# A helical minibinder against an HPr family phosphocarrier protein

A protein surface that mixes flexible nonpolar side chains with charged ones poses a chemical problem: a binder must displace water from the former without leaving the latter buried and unpaired. The target here, an HPr family phosphocarrier protein from Kiritimatiellota, presented such a surface, formed mostly by helices.

Target sequence: MVERKAVIKNEAGIHCRPTAVITQEAAKVDAVIMILSPGGTCQLGSALDLMMLGLSQGTLVNIQVEGPDEEQVADQFRELFETEFDFPNAGLGG

Starting minibinder, 85 residues: GMSPAEAVAFIKRLMREVGAQVEAKVRSEPEMGERALSVGRTFLYQALESEGIDTPENKKLLDELFAAMAADIRKLIAEVKKANQ

Structure prediction before any mutation:
């Protein structure tokens, strides 16, 4: 099990579009990804569950990953949660 | 851009998907049911805005479909809470 901290940087927070991106990427991995936040805890898989955390700009989350490639997956999702989705070409490289 | 017919189909599909997710949340945590509905509504409006189809006509369709889905969800909340007594 690996843990990473991420700070939400997107000005509008984790709204519909970032939620869709994060959820789609989570479906591609076999590892279990848990998000712990002040608004609650969820396992990544449901867009609704992620939206219910209410992750606004500046929110600190813990990302816990257990399973295949957990170190790489944890780094990947830390970067995803810290992405500025609302700025074209800002930090979206692979 | 999305045609009017494609926008209607998109809204109906998204409503079905949100409804399924809210239902799942109600079955696991019924006390969160009203919050799940509220978040689901926010998600739906944001989706229209993101696709550039947040016209008055499409917002009205969303409101009508959401009201019907929410009524069904509220019945489910009551059923699940009664079963958990």
């Amino acid at each position: 099990m690996v843990e990473r901290k991420a700070v939400i940087k997107n000005e509008a927070g984790i709204h519909c579009r970032p939620t869709a991106v994060i959820t789609q990427e989570a479906a591609k991995v076999d590892a279990v990804i848990m998000i712990l936040s002040p608004g609650g805890t969820c396992q990544l898989g449901s867009a609704l569950d992620l939206m219910m955390l209410g992750l606004s700009q500046g929110t600190l989350v813990n990302i816990q990953v257990e399973g295949p490639d957990e170190e790489q997956v944890a780094d990947q999702f830390r970067e995803l949660f810290e992405t500025e989705f609302d700025f074209p070409n800002a930090g979206l490289g692979g | 851009g999305m045609s009017p017919a494609e926008a209607v189909a998109f809204i109906k599909r998204l409503m079905r998907e949100v409804g399924a997710q809210v239902e799942a949340k109600v079955r696991s945590e019924p006390e969160m049911g009203e919050r799940a509905l509220s978040v689901g509504r926010t998600f739906l409006y944001q989706a229209l805005e993101s696709e550039g189809i947040d016209t008055p006509e499409n917002k009205k369709l969303l409101d009508e479909l959401f009201a019907a889905m929410a009524a069904d969800i509220r019945k489910l909340i009551a059923e699940v809470k009664k079963a958990n007594q």

All structures and outcomes were computed predictions, and none was tested experimentally. Each step mutated the running best, initially the starting design, which had no reliably modelled position on the target. Mutations were carried forward only where stated.

## The face of binder helix 2

Step 1 made V39M+Q46M in helix 2, where neither original residue had assignable contacts. Predicted affinity for the target was reduced. The binder still lacked a reliable placement, so contacts could not explain the decline.

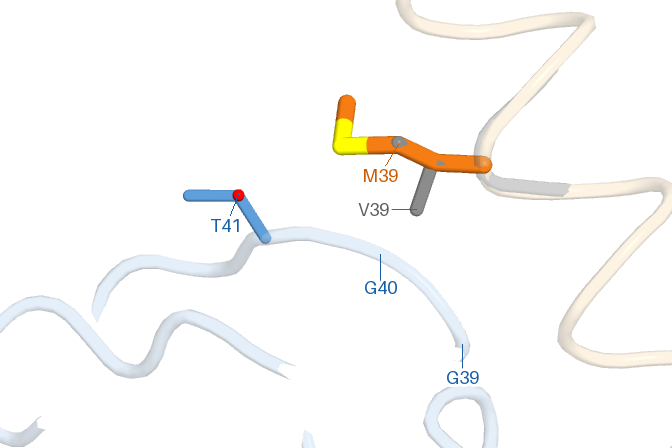
V39M near target G39, G40 and T41, with the old binder laid onto the new pose, the old side chain gray, the new one orange and target residues blue. Throughout, dashed lines are the polar contacts of just the one model drawn; the text follows the consensus of the predictions, so the two can differ.

Step 2 made Q46N+E51I, again at helix 2 positions without known partners. Relative to the running best, computed affinity decreased. The binding geometry remained uncertain and offered no structural reason.

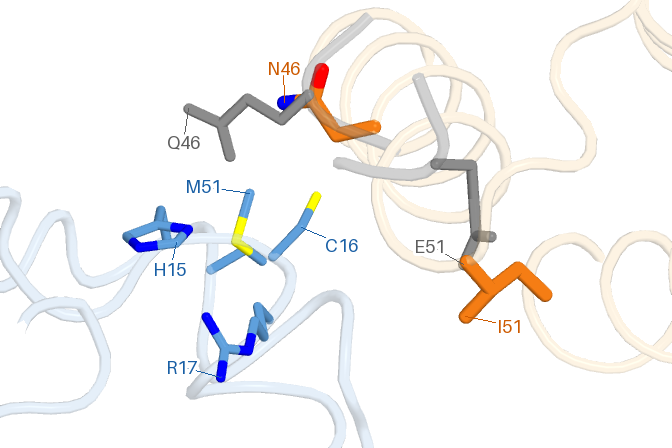
Q46N+E51I beside target H15, C16, R17 and M51.

Step 3 made G40A+Q46W on the same unplaced helix. This form was predicted to perform far better than the running best, and both mutations were carried forward. The binder now adopted a defined position, with W46 against target C16, R17 and A20, and A40 grazing target L48. The broad indole ring probably supplied an anchor, while alanine may have steadied the helix relative to glycine, but their contributions were not separated.

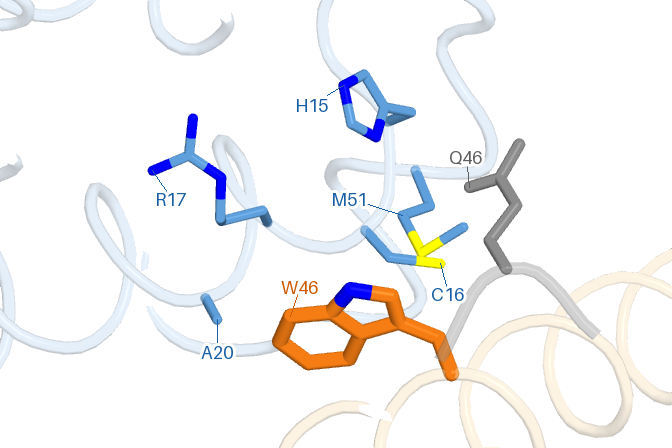
Q46W with target H15, C16, R17, A20 and M51.

Step 4 made M15P+W46Q. Binder M15, in helix 1, had no persistent target contact, whereas W46 lay against target C16, R17 and A20. Modelled affinity was greatly reduced, and the defined placement disappeared. Removal of the ring, disruption of helix 1 by proline, or both could have been responsible.

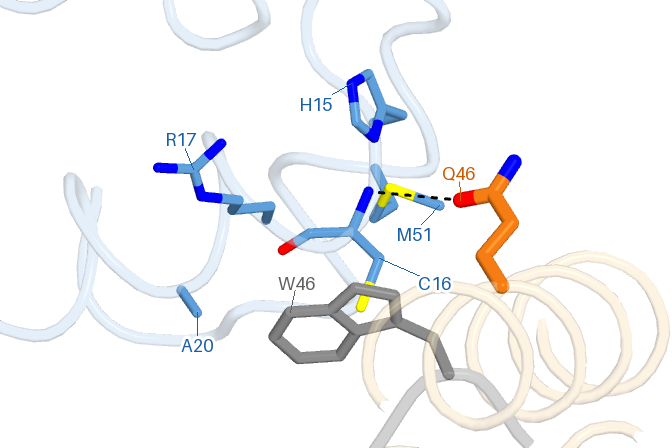
W46Q with target H15, C16, R17, A20 and M51.

## Around target L48 and M52

Step 5 made Q21L+R35L. Q21 in helix 1 touched target L48, R35 in helix 2 touched target M52, and each hydrogen-bonded to its partner's backbone. Predicted affinity fell sharply relative to the running best, and the complex could no longer be modelled reliably. Leucine side chains cannot form hydrogen bonds, so the pair may have removed interactions that oriented the helices.

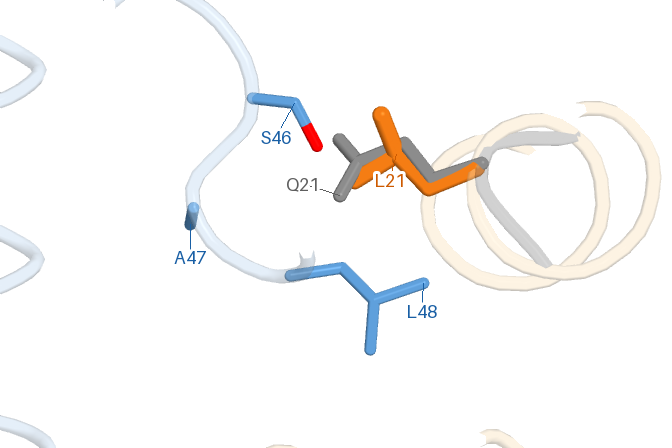
Q21L near target S46, A47 and L48, with the variant laid onto the earlier design's pose.

Step 6 made A40L alone, enlarging a helix 2 residue that only brushed target L48. This form was predicted to perform worse than the running best. L40 found no lasting target contact. Binder A36 gained contact with target L48, but Q21 and V22 lost theirs, including the Q21 hydrogen bond. The added bulk probably shifted helix 1 away from that leucine.

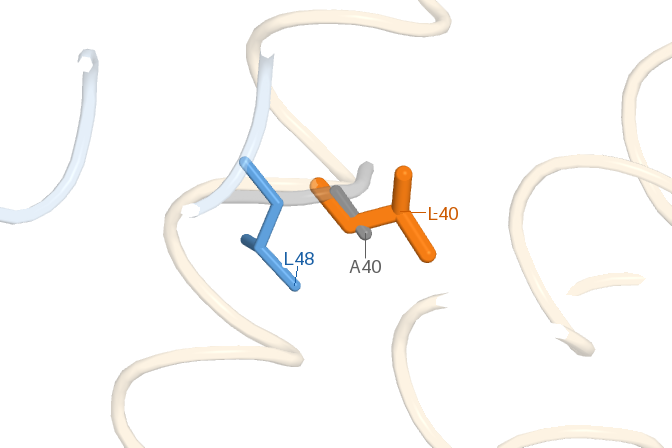
A40L beside target L48.

Step 7 made V22R+R35T. V22 in helix 1 rested on target L48, while R35 touched target M52 and hydrogen-bonded to its backbone. Computed affinity was greatly reduced, and no dependable placement remained. Arginine may have brought charge into a nonpolar contact, and threonine was probably too short to reach the target backbone.

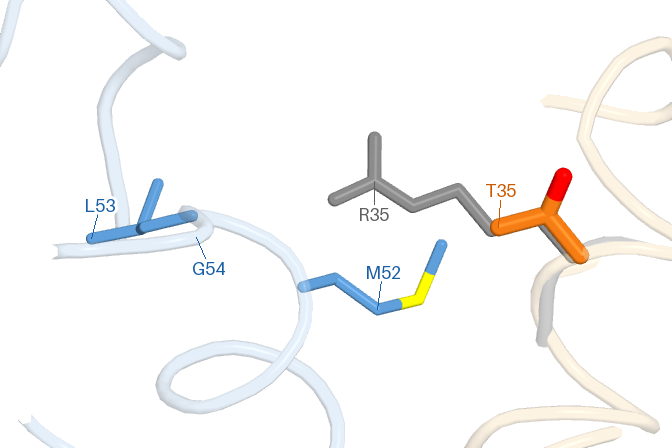
R35T near target M52, L53 and G54, with the variant laid onto the earlier design's pose.

## Binder helix 2 and the preceding loop

Step 8 made M32Q+W46F. The binder's loop residue M32 contacted target M52, and W46 covered target C16, R17 and A20. Predicted affinity was maintained at about the level of the running best, which stayed in place. Q32 only skimmed target M52, while F46 retained C16 and R17 but not A20. A smaller aromatic ring therefore appeared adequate at position 46.

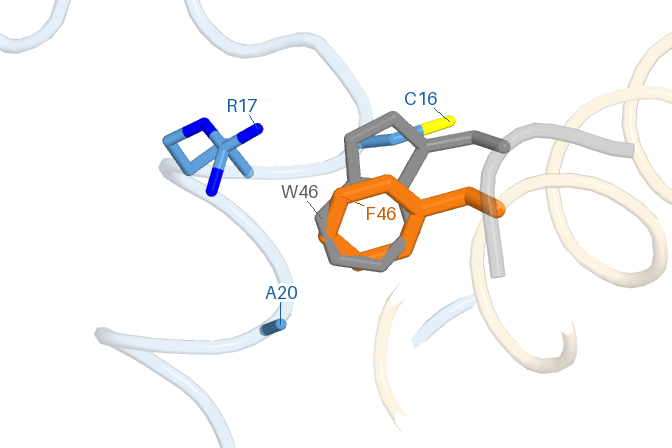
W46F with target C16, R17 and A20.

Step 9 made V39S+A40S. Binder V39 sat among target L48, M51 and M52, with A40 at the edge of L48. This form was predicted to perform far worse than the running best, and its position on the target became uncertain. Small polar serines were probably poor partners for this hydrophobic cluster, although neither mutation was tested alone.

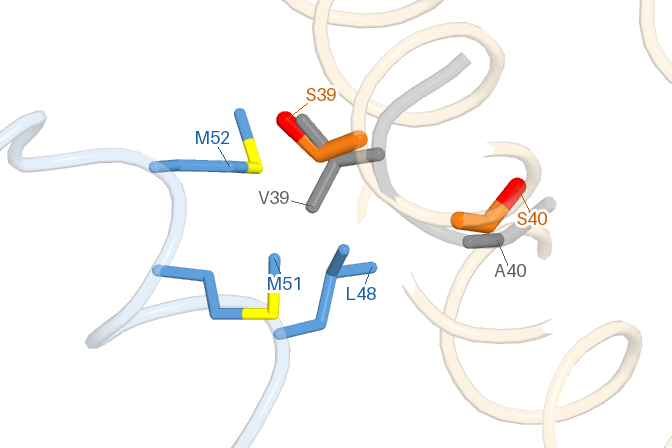
V39S+A40S facing target L48, M51 and M52.

Step 10 made F43Y, at a helix 2 ring that contacted target C16, A47 and M51. Modelled affinity improved, and the mutation was carried forward. Y43 touched the same residues, so the contacts did not explain the gain. The hydroxyl may have suited a partly solvated position, but no hydrogen bond to the target was identified.

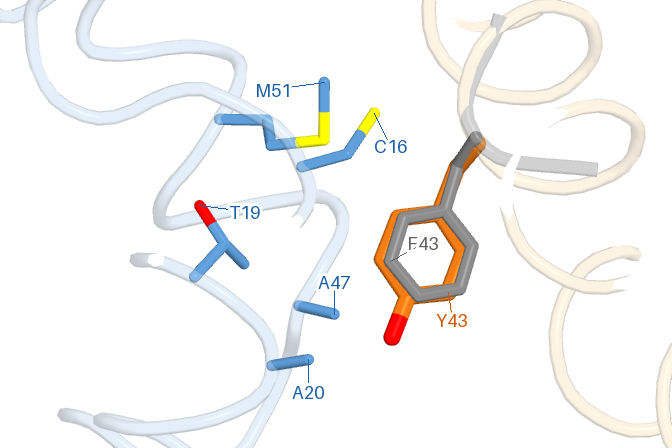
F43Y among target C16, T19, A20, A47 and M51.

## The adjoining faces of binder helices 1 and 2

Step 11 made K25Y+A47S. K25 in helix 1 formed a salt bridge with target D49 and touched target M52, while the binder's A47, in helix 2, had no persistent partner. Predicted affinity increased over the running best, and both mutations were kept. Y25 gave up the salt bridge and lay across target L48 and M52, and S47 remained unengaged. Covering nonpolar surface plausibly outweighed the ion pair, though an indirect effect of S47 was not excluded.

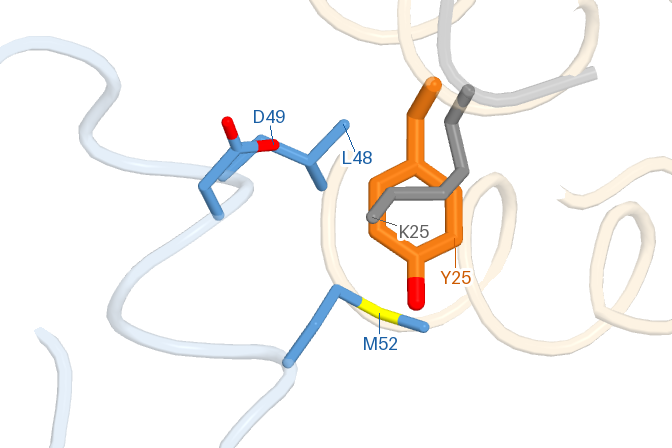
K25Y beside target L48, D49 and M52.

Step 12 made V39L+Y43A. V39 contacted target L48, M51 and M52, and Y43 contacted target C16, A47 and M51. This form was predicted to perform far worse than the running best. The binder took a different pose, in which neither new residue held a target contact. Loss of the ring, a poorly fitting leucine, or both probably undermined the centre of the interface.

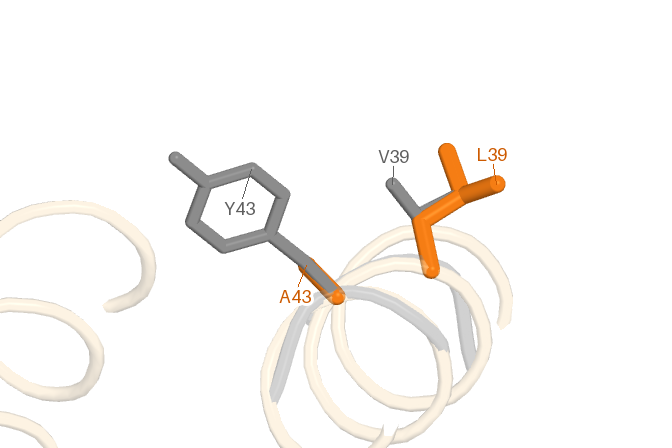
V39L+Y43A, with the old binder laid onto the new pose and no target residue close enough to be drawn.

Step 13 made Y25K+V39L. Both original residues touched target L48 and M52, and V39 also reached target M51. Computed affinity was greatly reduced. K25 restored the salt bridge to target D49 and kept M52, and L39 kept target M51 and M52, but neither touched L48. Uncovering that leucine was a likely cost. Because the loss exceeded the gain in step 11, V39L probably contributed.

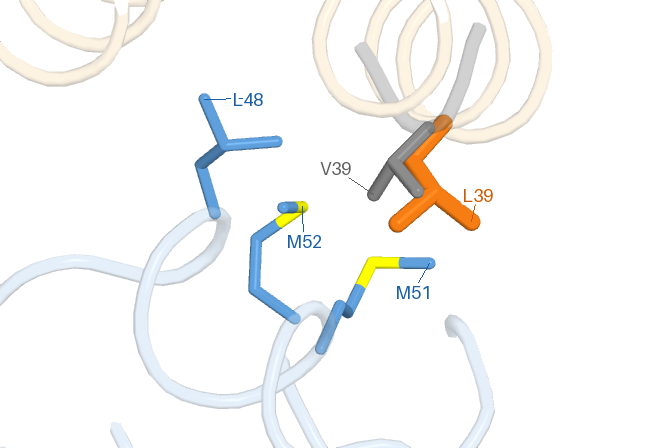
V39L facing target L48, M51 and M52.

Step 14 made Q21E+Y43F. Q21 touched target S46 and L48 and hydrogen-bonded to the L48 backbone, while Y43 met target C16, A47 and M51. Relative to the running best, predicted affinity decreased. These contacts all persisted, and E21 added a hydrogen bond to target S46. Given step 10, losing the tyrosine hydroxyl was a plausible cause, and the effect of the glutamate remained unresolved.

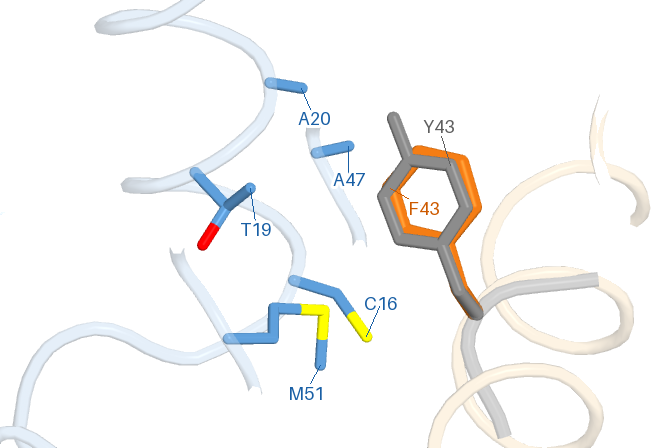
Y43F among target C16, T19, A20, A47 and M51.

## Toward the ends of binder helix 2

Step 15 made S50E, at a residue with no lasting target contact. This form was predicted to perform on a par with the running best and was not adopted. E50 also stayed unengaged, which probably explained why the added charge mattered little.

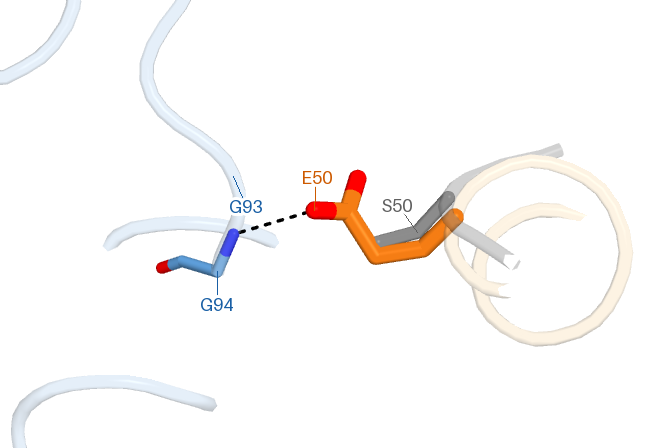
S50E near target G93 and G94.

Step 16 made A36L, where the alanine rested against target M52. Modelled affinity was greatly reduced. L36 reached target L48 as well as M52, and binder A40 and Y43 also gained contact with L48, but V22, Y25 and V39 lost it. The larger side chain seemed to act as a wedge, displacing the residues that had enclosed the target leucine.

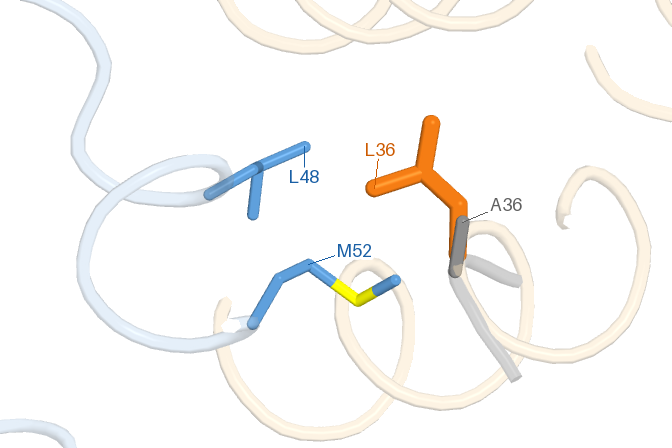
A36L beside target L48 and M52.

## The complete interface

The best design overall came from step 11 and carried K25Y+G40A+F43Y+Q46W+A47S. It was predicted to bind far better than the start, with a confidently modelled interface.

Final sequence: GMSPAEAVAFIKRLMREVGAQVEAYVRSEPEMGERALSVARTYLYWSLESEGIDTPENKKLLDELFAAMAADIRKLIAEVKKANQ

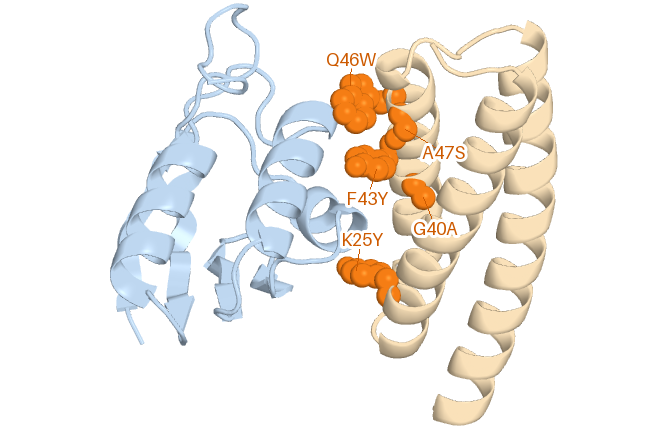
The whole final complex, with the target pale blue, the binder pale orange and side chains that differ from the start as orange spheres.

The predictions favored close nonpolar coverage of target L48, M51 and M52. Binder V39 sat at the centre, supported by V22 and Y25 on L48 and by Y25, M32, R35 and A36 on M52. Q21 added a hydrogen bond to the target L48 backbone. Farther along helix 2, aromatic rings were favored: tyrosine over phenylalanine at position 43, against target C16, A47 and M51, and tryptophan or apparently phenylalanine at position 46, against target C16 and R17.

The predictions also favored keeping binder positions 36 and 40 small, since leucine alone at either one disturbed the contacts around target L48. Paired mutations argued, less directly, against serine or leucine at 39, charge at 22, replacing Q21 or R35, removing the rings at 25, 43 or 46, and placing proline in helix 1. An added salt bridge or hydrogen bond did not by itself signal stronger predicted binding, which appeared to depend more on fitting each side chain to the target's hydrophobic surface.